The target is the head-tail adaptor protein of Nostoc linckia.

Target sequence, possibly a single domain: MGEPFTFQPVNGQAGSKYGIFRDAYTGVDTDGVSIATVEPTIGVRLSDFSQAPRRMDICIIRGVTYRVLRSEPDGDGGSMLYLEKTGVS

Starting nanobody, numbered sequentially along the chain: EVQLVESGGGLVQAGGSLRLSCAASGFTFSIFYGYWYRQAPGKEREWVAAIDSYGDTEYADSVKGRFTISRDNSKNTVYLQMNSLKPEDTAVYYCNVKIFYSDTDIESYWGQGTQVTVSS

The predicted pose of the binder on its target:
Amino acid sequence: MGEPFTFQPVNGQAGSKYGIFRDAYTGVDTDGVSIATVEPTIGVRLSDFSQAPRRMDICIIRGVTYRVLRSEPDGDGGSMLYLEKTGVS
Amino acid sequence: EVQLVESGGGLVQAGGSLRLSCAASGFTFSIFYGYWYRQAPGKEREWVAAIDSYGDTEYADSVKGRFTISRDNSKNTVYLQMNSLKPEDTAVYYCNVKIFYSDTDIESYWGQGTQVTVSS
């Protein structure tokens, strides 16, 4: 299960991919006090890519542009891509 | 209007060095990523190097250790230092700049290309 997004690798053609996107959020402790901000991520299956996603690849998800900061393989054919928004608010 | 002007190409013997420059102008916001691509006759264009707005870099495997991408933000200029050149590096080198105007508005611009010819 996942949602479509546009993937623009530095090397290769842009295309539609699928992934499980988790937007940034701030966590709270049991007292409701903010304790963490979680960066946005998108979980992908590495077999969907001719080359593993890498730093500087671009993801456009729900119309918002992100750059890949790093990829963390899970050892089971998937990878978590850690993202950063690229624009100015 | 955004303009990219590449320079620094030329003819060089194998083992030599060249430095390419890509001067970008015509925009007032400076968040941009810089890229170099190259295209040899009869081949598809291929990516060579990239640099983000923080100065972090990535390279194609075929050029790692020989090429260095850099930037000068005060001049909105991206550079490609090419050392230990090989005949296989012969190509037209293109500068590409992606300018990020907002989270949802990115524009990609290309230079006209500069010829690099490496003779044996």

All structures and binding outcomes here were predicted, not measured.

## Trial 1: K98W

K98, in the binder's CDR3, lay against target I58. Swapped into the starting design, K98W impaired predicted binding. The variant could not be placed reliably on the target, so its contacts offered no explanation. The starting design remained the current lead.

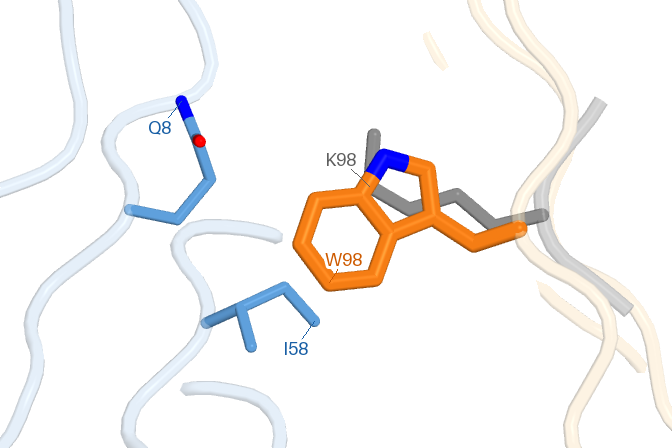
K98W near target Q8 and I58, with the old side chain gray, the new one orange and target residues blue. The close-ups each come from a single predicted structure, whose polar contacts are dashed; the text follows the consensus of the predictions, so the two can differ.

## Trial 2: A50M and T104W

A50 in CDR2 touched target M56, and T104 in CDR3 touched target V64. The predicted effect of A50M with T104W was weaker binding. No dependable binding geometry emerged, and the pair was dropped. Either larger side chain may have crowded the interface.

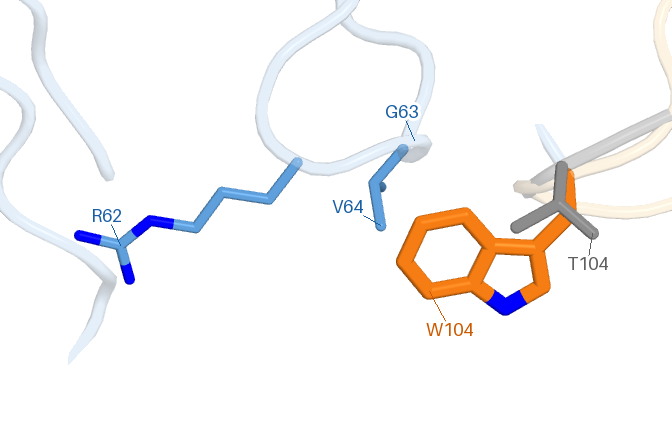
T104W near target R62, G63 and V64, with the variant overlaid on the earlier pose.

## Trial 3: Y35D and I106T

Y35 in CDR1 rested against target M56, and I106 in CDR3 against target T65. With Y35D and I106T in place, predicted binding fell, and neither was kept. The modelled complex was too uncertain to interpret, although both substitutions removed nonpolar surface from contact positions.

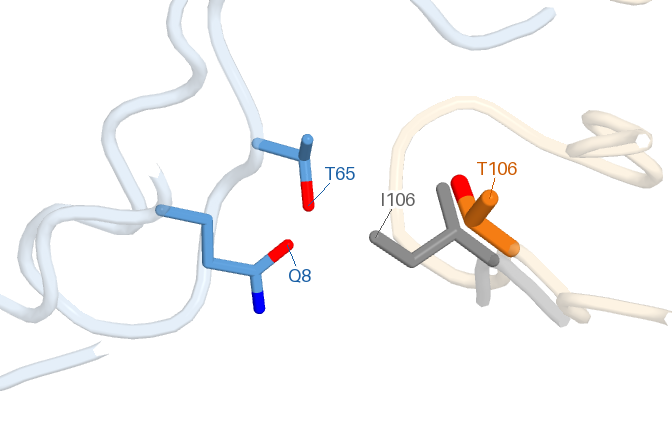
I106T near target Q8 and T65, with the variant overlaid on the earlier pose.

## Trial 4: I31D

I31 in CDR1 made a nonpolar contact with target V88. On substitution to aspartate, predicted binding went up sharply, and the variant became the current lead.

D31 formed a salt bridge with target R67, while binder D52 lost its bridge to that arginine. Binder S102 also gained a hydrogen bond through the backbone to target T86. Position 31 probably offered a better place from which to pair a negative charge with R67.

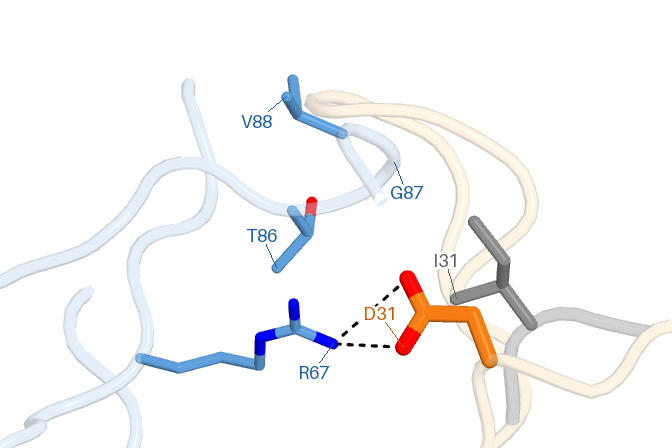
I31D with target R67, T86, G87 and V88.

## Trial 5: K98W and S102P

In CDR3, K98 contacted target I58, and S102 made the backbone hydrogen bond to target T86. Introduced into the current lead, K98W and S102P severely impaired predicted binding and were discarded. The variant had no credible docked position. Proline restricts the backbone and lacks an amide hydrogen, but K98W had already fared poorly alone, so the loss could not be assigned to S102P.

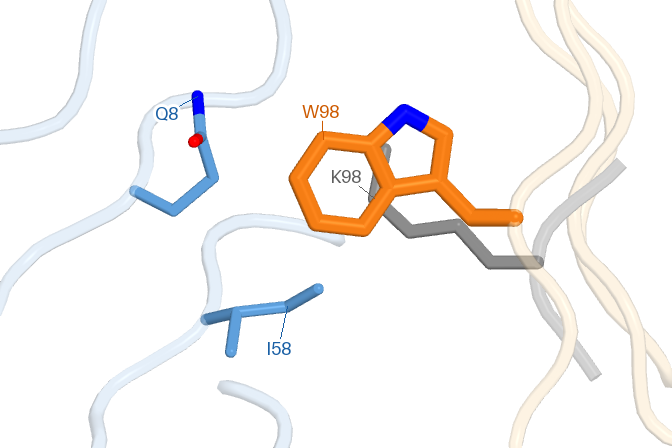
K98W near target Q8 and I58.

## Trial 6: Y35L and K98W

In the current lead, binder Y35 touched target V10 and M56, and binder K98 touched target I58. The expected effect of Y35L with K98W was much stronger binding. Both were carried forward alongside I31D.

L35 retained the V10 contact, and W98 spread across target Q8, V10 and I58. Binder Y33 gained contact with target I58 and a hydrogen bond to the M56 backbone, while binder D52 and D56 lost their salt bridges to target R55. Both earlier W98 variants had retained Y35, so the smaller leucine may have made room for tryptophan on this largely nonpolar patch. Neither substitution was tested alone in this background, and the credit belonged to the pair.

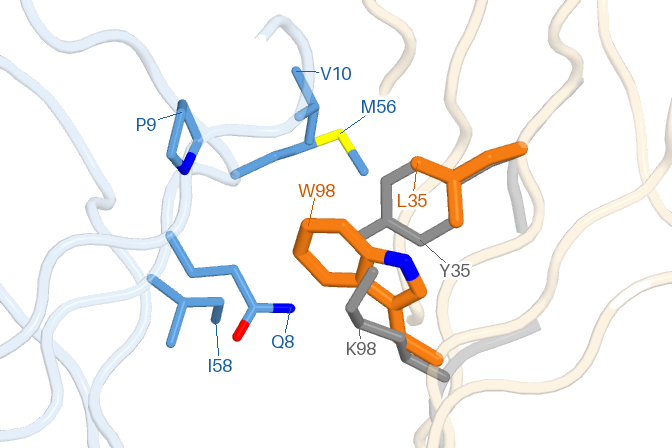
Y35L and K98W with target Q8, P9, V10, M56 and I58.

## Trial 7: T57D

T57 in CDR2 made a backbone hydrogen bond to target R55. With T57D in place, predicted binding stayed about level, and the current lead was retained. D57 kept that bond but formed no salt bridge, suggesting that the side chain mattered little here.

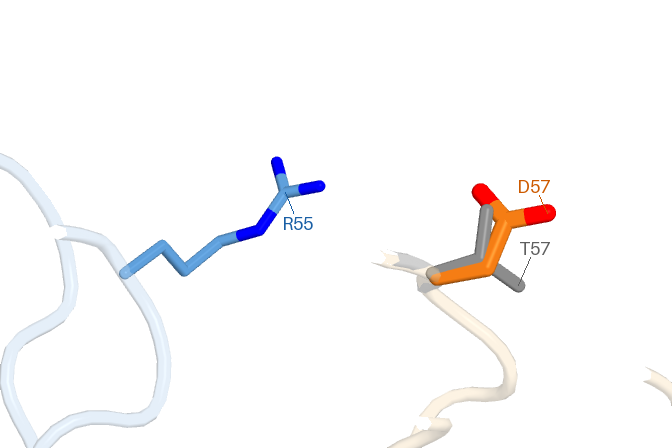
T57D beside target R55.

## Trial 8: I51A and Y54P

In CDR2, I51 only grazed target M56, whereas Y54 lay against target E84 and hydrogen-bonded to it. After I51A and Y54P, predicted binding stayed roughly where it was, and the pair was not adopted.

A51 remained peripheral, and P54 made no consistent target contact. Binder D52 regained a salt bridge to target R55. The E84 interaction therefore appeared dispensable, or was offset by such adjustments.

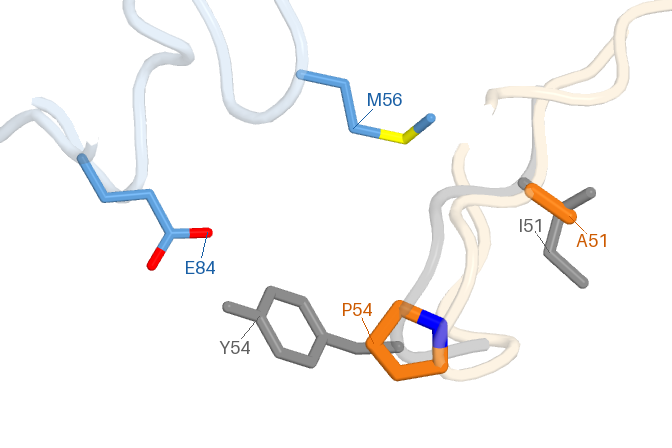
I51A and Y54P with target M56 and E84.

## Trial 9: L35N

Binder L35 sat against target V10. Swapped into the current lead, L35N greatly weakened predicted binding and was rejected.

N35 hardly reached V10, and framework residue W47 lost its contacts with target V10 and R54. New salt bridges from binder D52 and D56 to target R55 did not compensate. A polar amide probably suited the nonpolar surroundings poorly, consistent with the decline of the variant carrying D35.

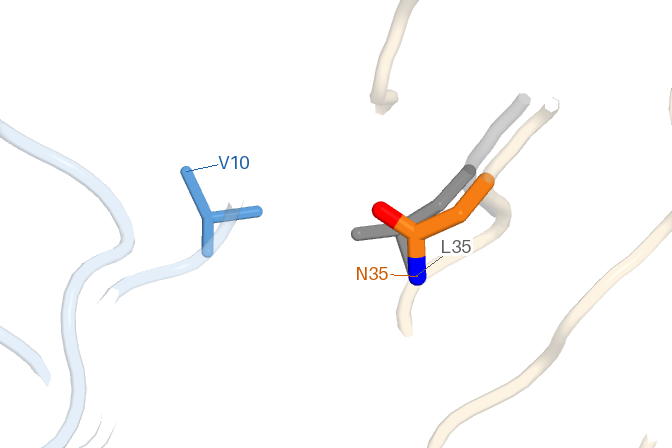
L35N beside target V10.

## Trial 10: D31M

Binder D31 formed a salt bridge with target R67 and a hydrogen bond to the backbone of target G87. The predicted effect of D31M was far weaker binding, so aspartate was retained.

M31 leaned against target G87 and V88 but made neither polar interaction. Binder D52 and D56 paired with R67 instead, and binder Y54 lost its hold on target E84. Both isoleucine and methionine thus trailed aspartate, suggesting that position 31 needed a carboxylate more than nonpolar bulk.

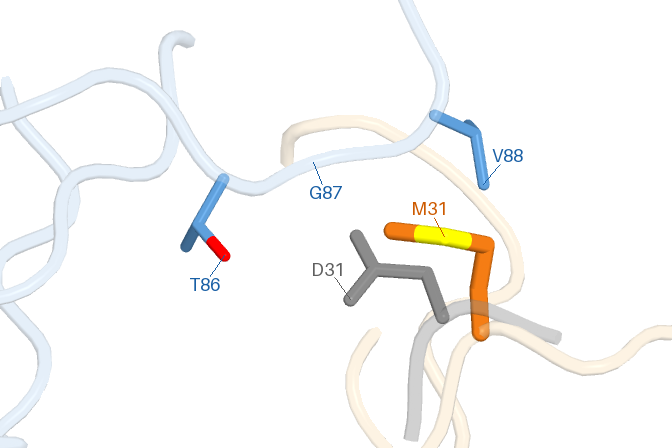
D31M with target T86, G87 and V88, with the earlier binder overlaid on the new pose.

## Trial 11: D103N

D103 in CDR3 touched target V64 and K85, formed a salt bridge with K85, and made main-chain hydrogen bonds with target T65 and T86. With D103N in place, predicted binding held about steady, and the current lead stood.

N103 kept only the V64 contact and the T65 bond. The charge pairing with K85 apparently contributed little, as is common for solvent-exposed salt bridges.

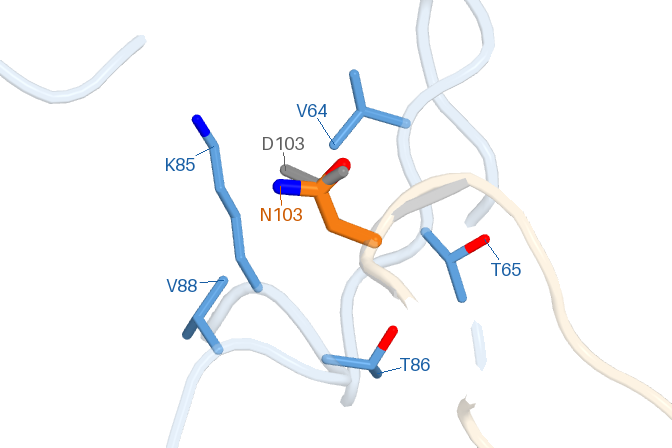
D103N with target V64, T65, K85, T86 and V88.

## Trial 12: F100N

F100 in CDR3 was in contact with target I58 and T86. On substitution to asparagine, predicted binding went down steeply, and the change was not kept.

N100 only brushed target T65 and T86, and the salt bridge between binder D31 and target R67 disappeared. The phenyl ring probably both covered I58 and helped hold the neighboring CDR1 in position, which a small polar side chain could not do.

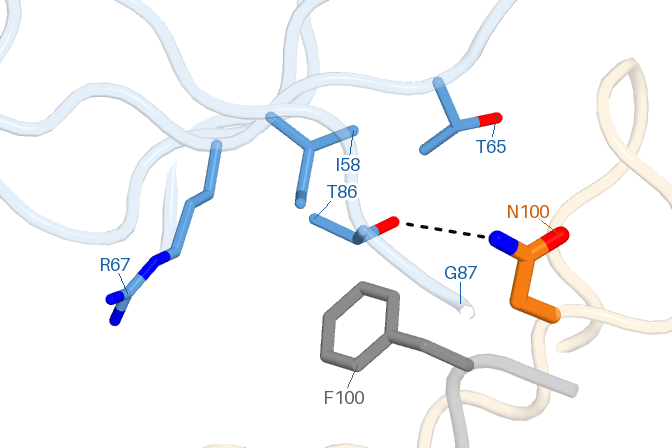
F100N with target I58, T65, R67, T86 and G87.

## Trial 13: Y33T

Y33 in CDR1 lay across target M56 and I58, and hydrogen-bonded to target R67 and the M56 backbone. Introduced into the current lead, Y33T did not appreciably alter predicted binding and was not adopted.

T33 retained only a marginal contact with M56. Binder D56 gained a salt bridge to target R55 and binder I106 reached target T65, but other contacts were lost. These shifts did not clearly explain why the tyrosine was replaceable.

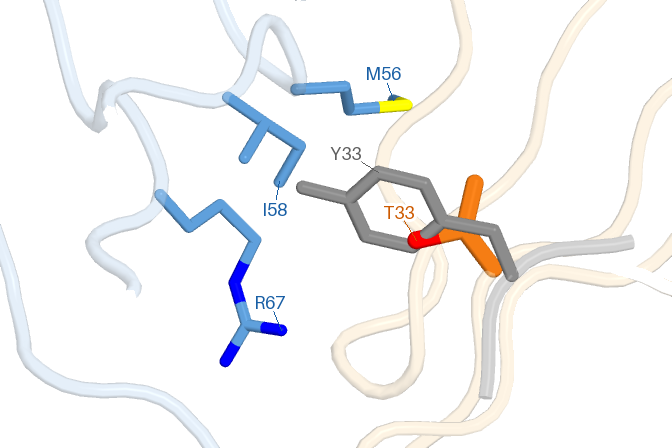
Y33T with target M56, I58 and R67.

## Trial 14: S102T

Binder S102 made a backbone hydrogen bond to target T86. With S102T, binding was expected to be neither stronger nor weaker, and serine stayed. T102 lost the bond and merely skimmed target T86 and G87, suggesting that this interaction was not essential.

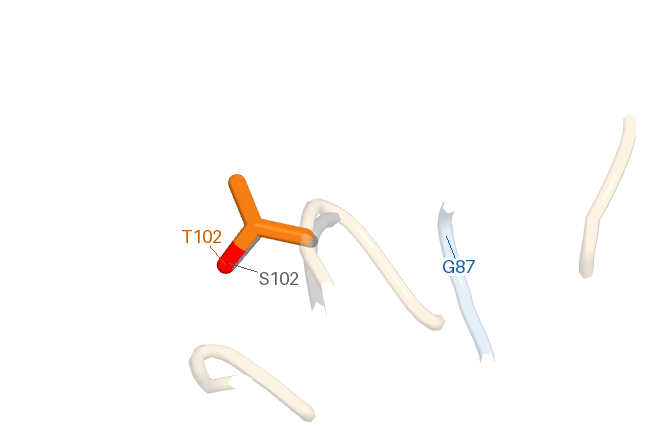
S102T beside target G87.

## Trial 15: I51N and D56S

In CDR2, I51 was at the fringe of target M56, and D56 rested against target R55. With I51N and D56S in place, predicted binding remained about the same, and the current lead was unchanged.

N51 stayed marginal, while S56 touched both R55 and M56. Binder Y54 lost its contacts with target E84, again without evident cost. D56 had formed no salt bridge in the current lead, which may explain why removing its charge was tolerated.

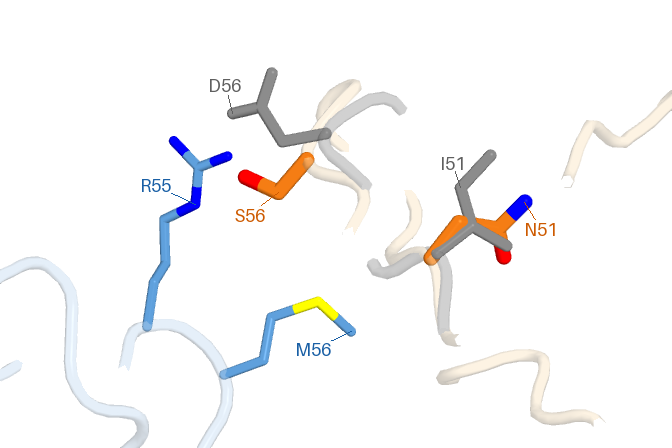
I51N and D56S with target R55 and M56.

## Trial 16: Y33R

Binder Y33 contacted target M56, I58 and R67. On substitution to arginine, predicted binding dropped markedly, and the variant was discarded.

R33 kept the I58 contact and the bond to the M56 backbone, but lost the packing with M56 and the bond to R67. Binder W98 also lost contact with target V10. Because threonine had given up more of the tyrosine's contacts without penalty, the likelier cause was a long, positively charged side chain near target R67 and the nonpolar patch.

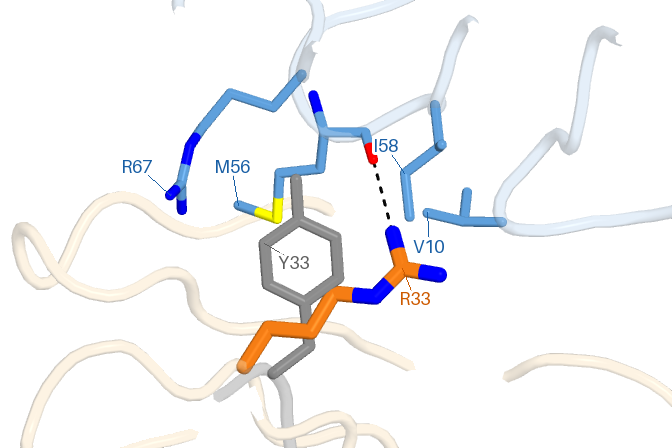
Y33R with target V10, M56, I58 and R67.

## Best design and interface preferences

The best design came from trial 6 and carried I31D, Y35L and K98W. Its interface was modelled with confidence, and its predicted binding far exceeded that of the starting design.

Final sequence: EVQLVESGGGLVQAGGSLRLSCAASGFTFSDFYGLWYRQAPGKEREWVAAIDSYGDTEYADSVKGRFTISRDNSKNTVYLQMNSLKPEDTAVYYCNVWIFYSDTDIESYWGQGTQVTVSS

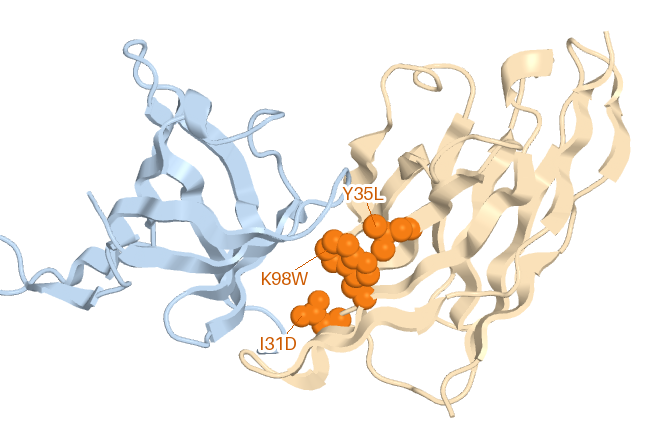
The final complex, with the target pale blue, the binder pale orange and side chains that differ from the start as orange spheres.

The predictions favored an aspartate at binder position 31, paired with target R67, and nonpolar coverage of target V10 and I58. That coverage came from leucine at 35 together with tryptophan at 98, and from phenylalanine at 100. Binder Y37 and W47 also contacted target V10, and E58 formed salt bridges with target R54 and R55, but these positions were not varied.

Binder positions 51, 54, 56, 57 and 103 accepted the substitutions tried, as did 33 and 102 when given threonine, though none brought a predicted gain. The predictions argued against nonpolar residues at 31, small polar residues at 35 or 100, arginine at 33, tryptophan at 98 while tyrosine remained at 35, and the combined enlargement of 50 and 104.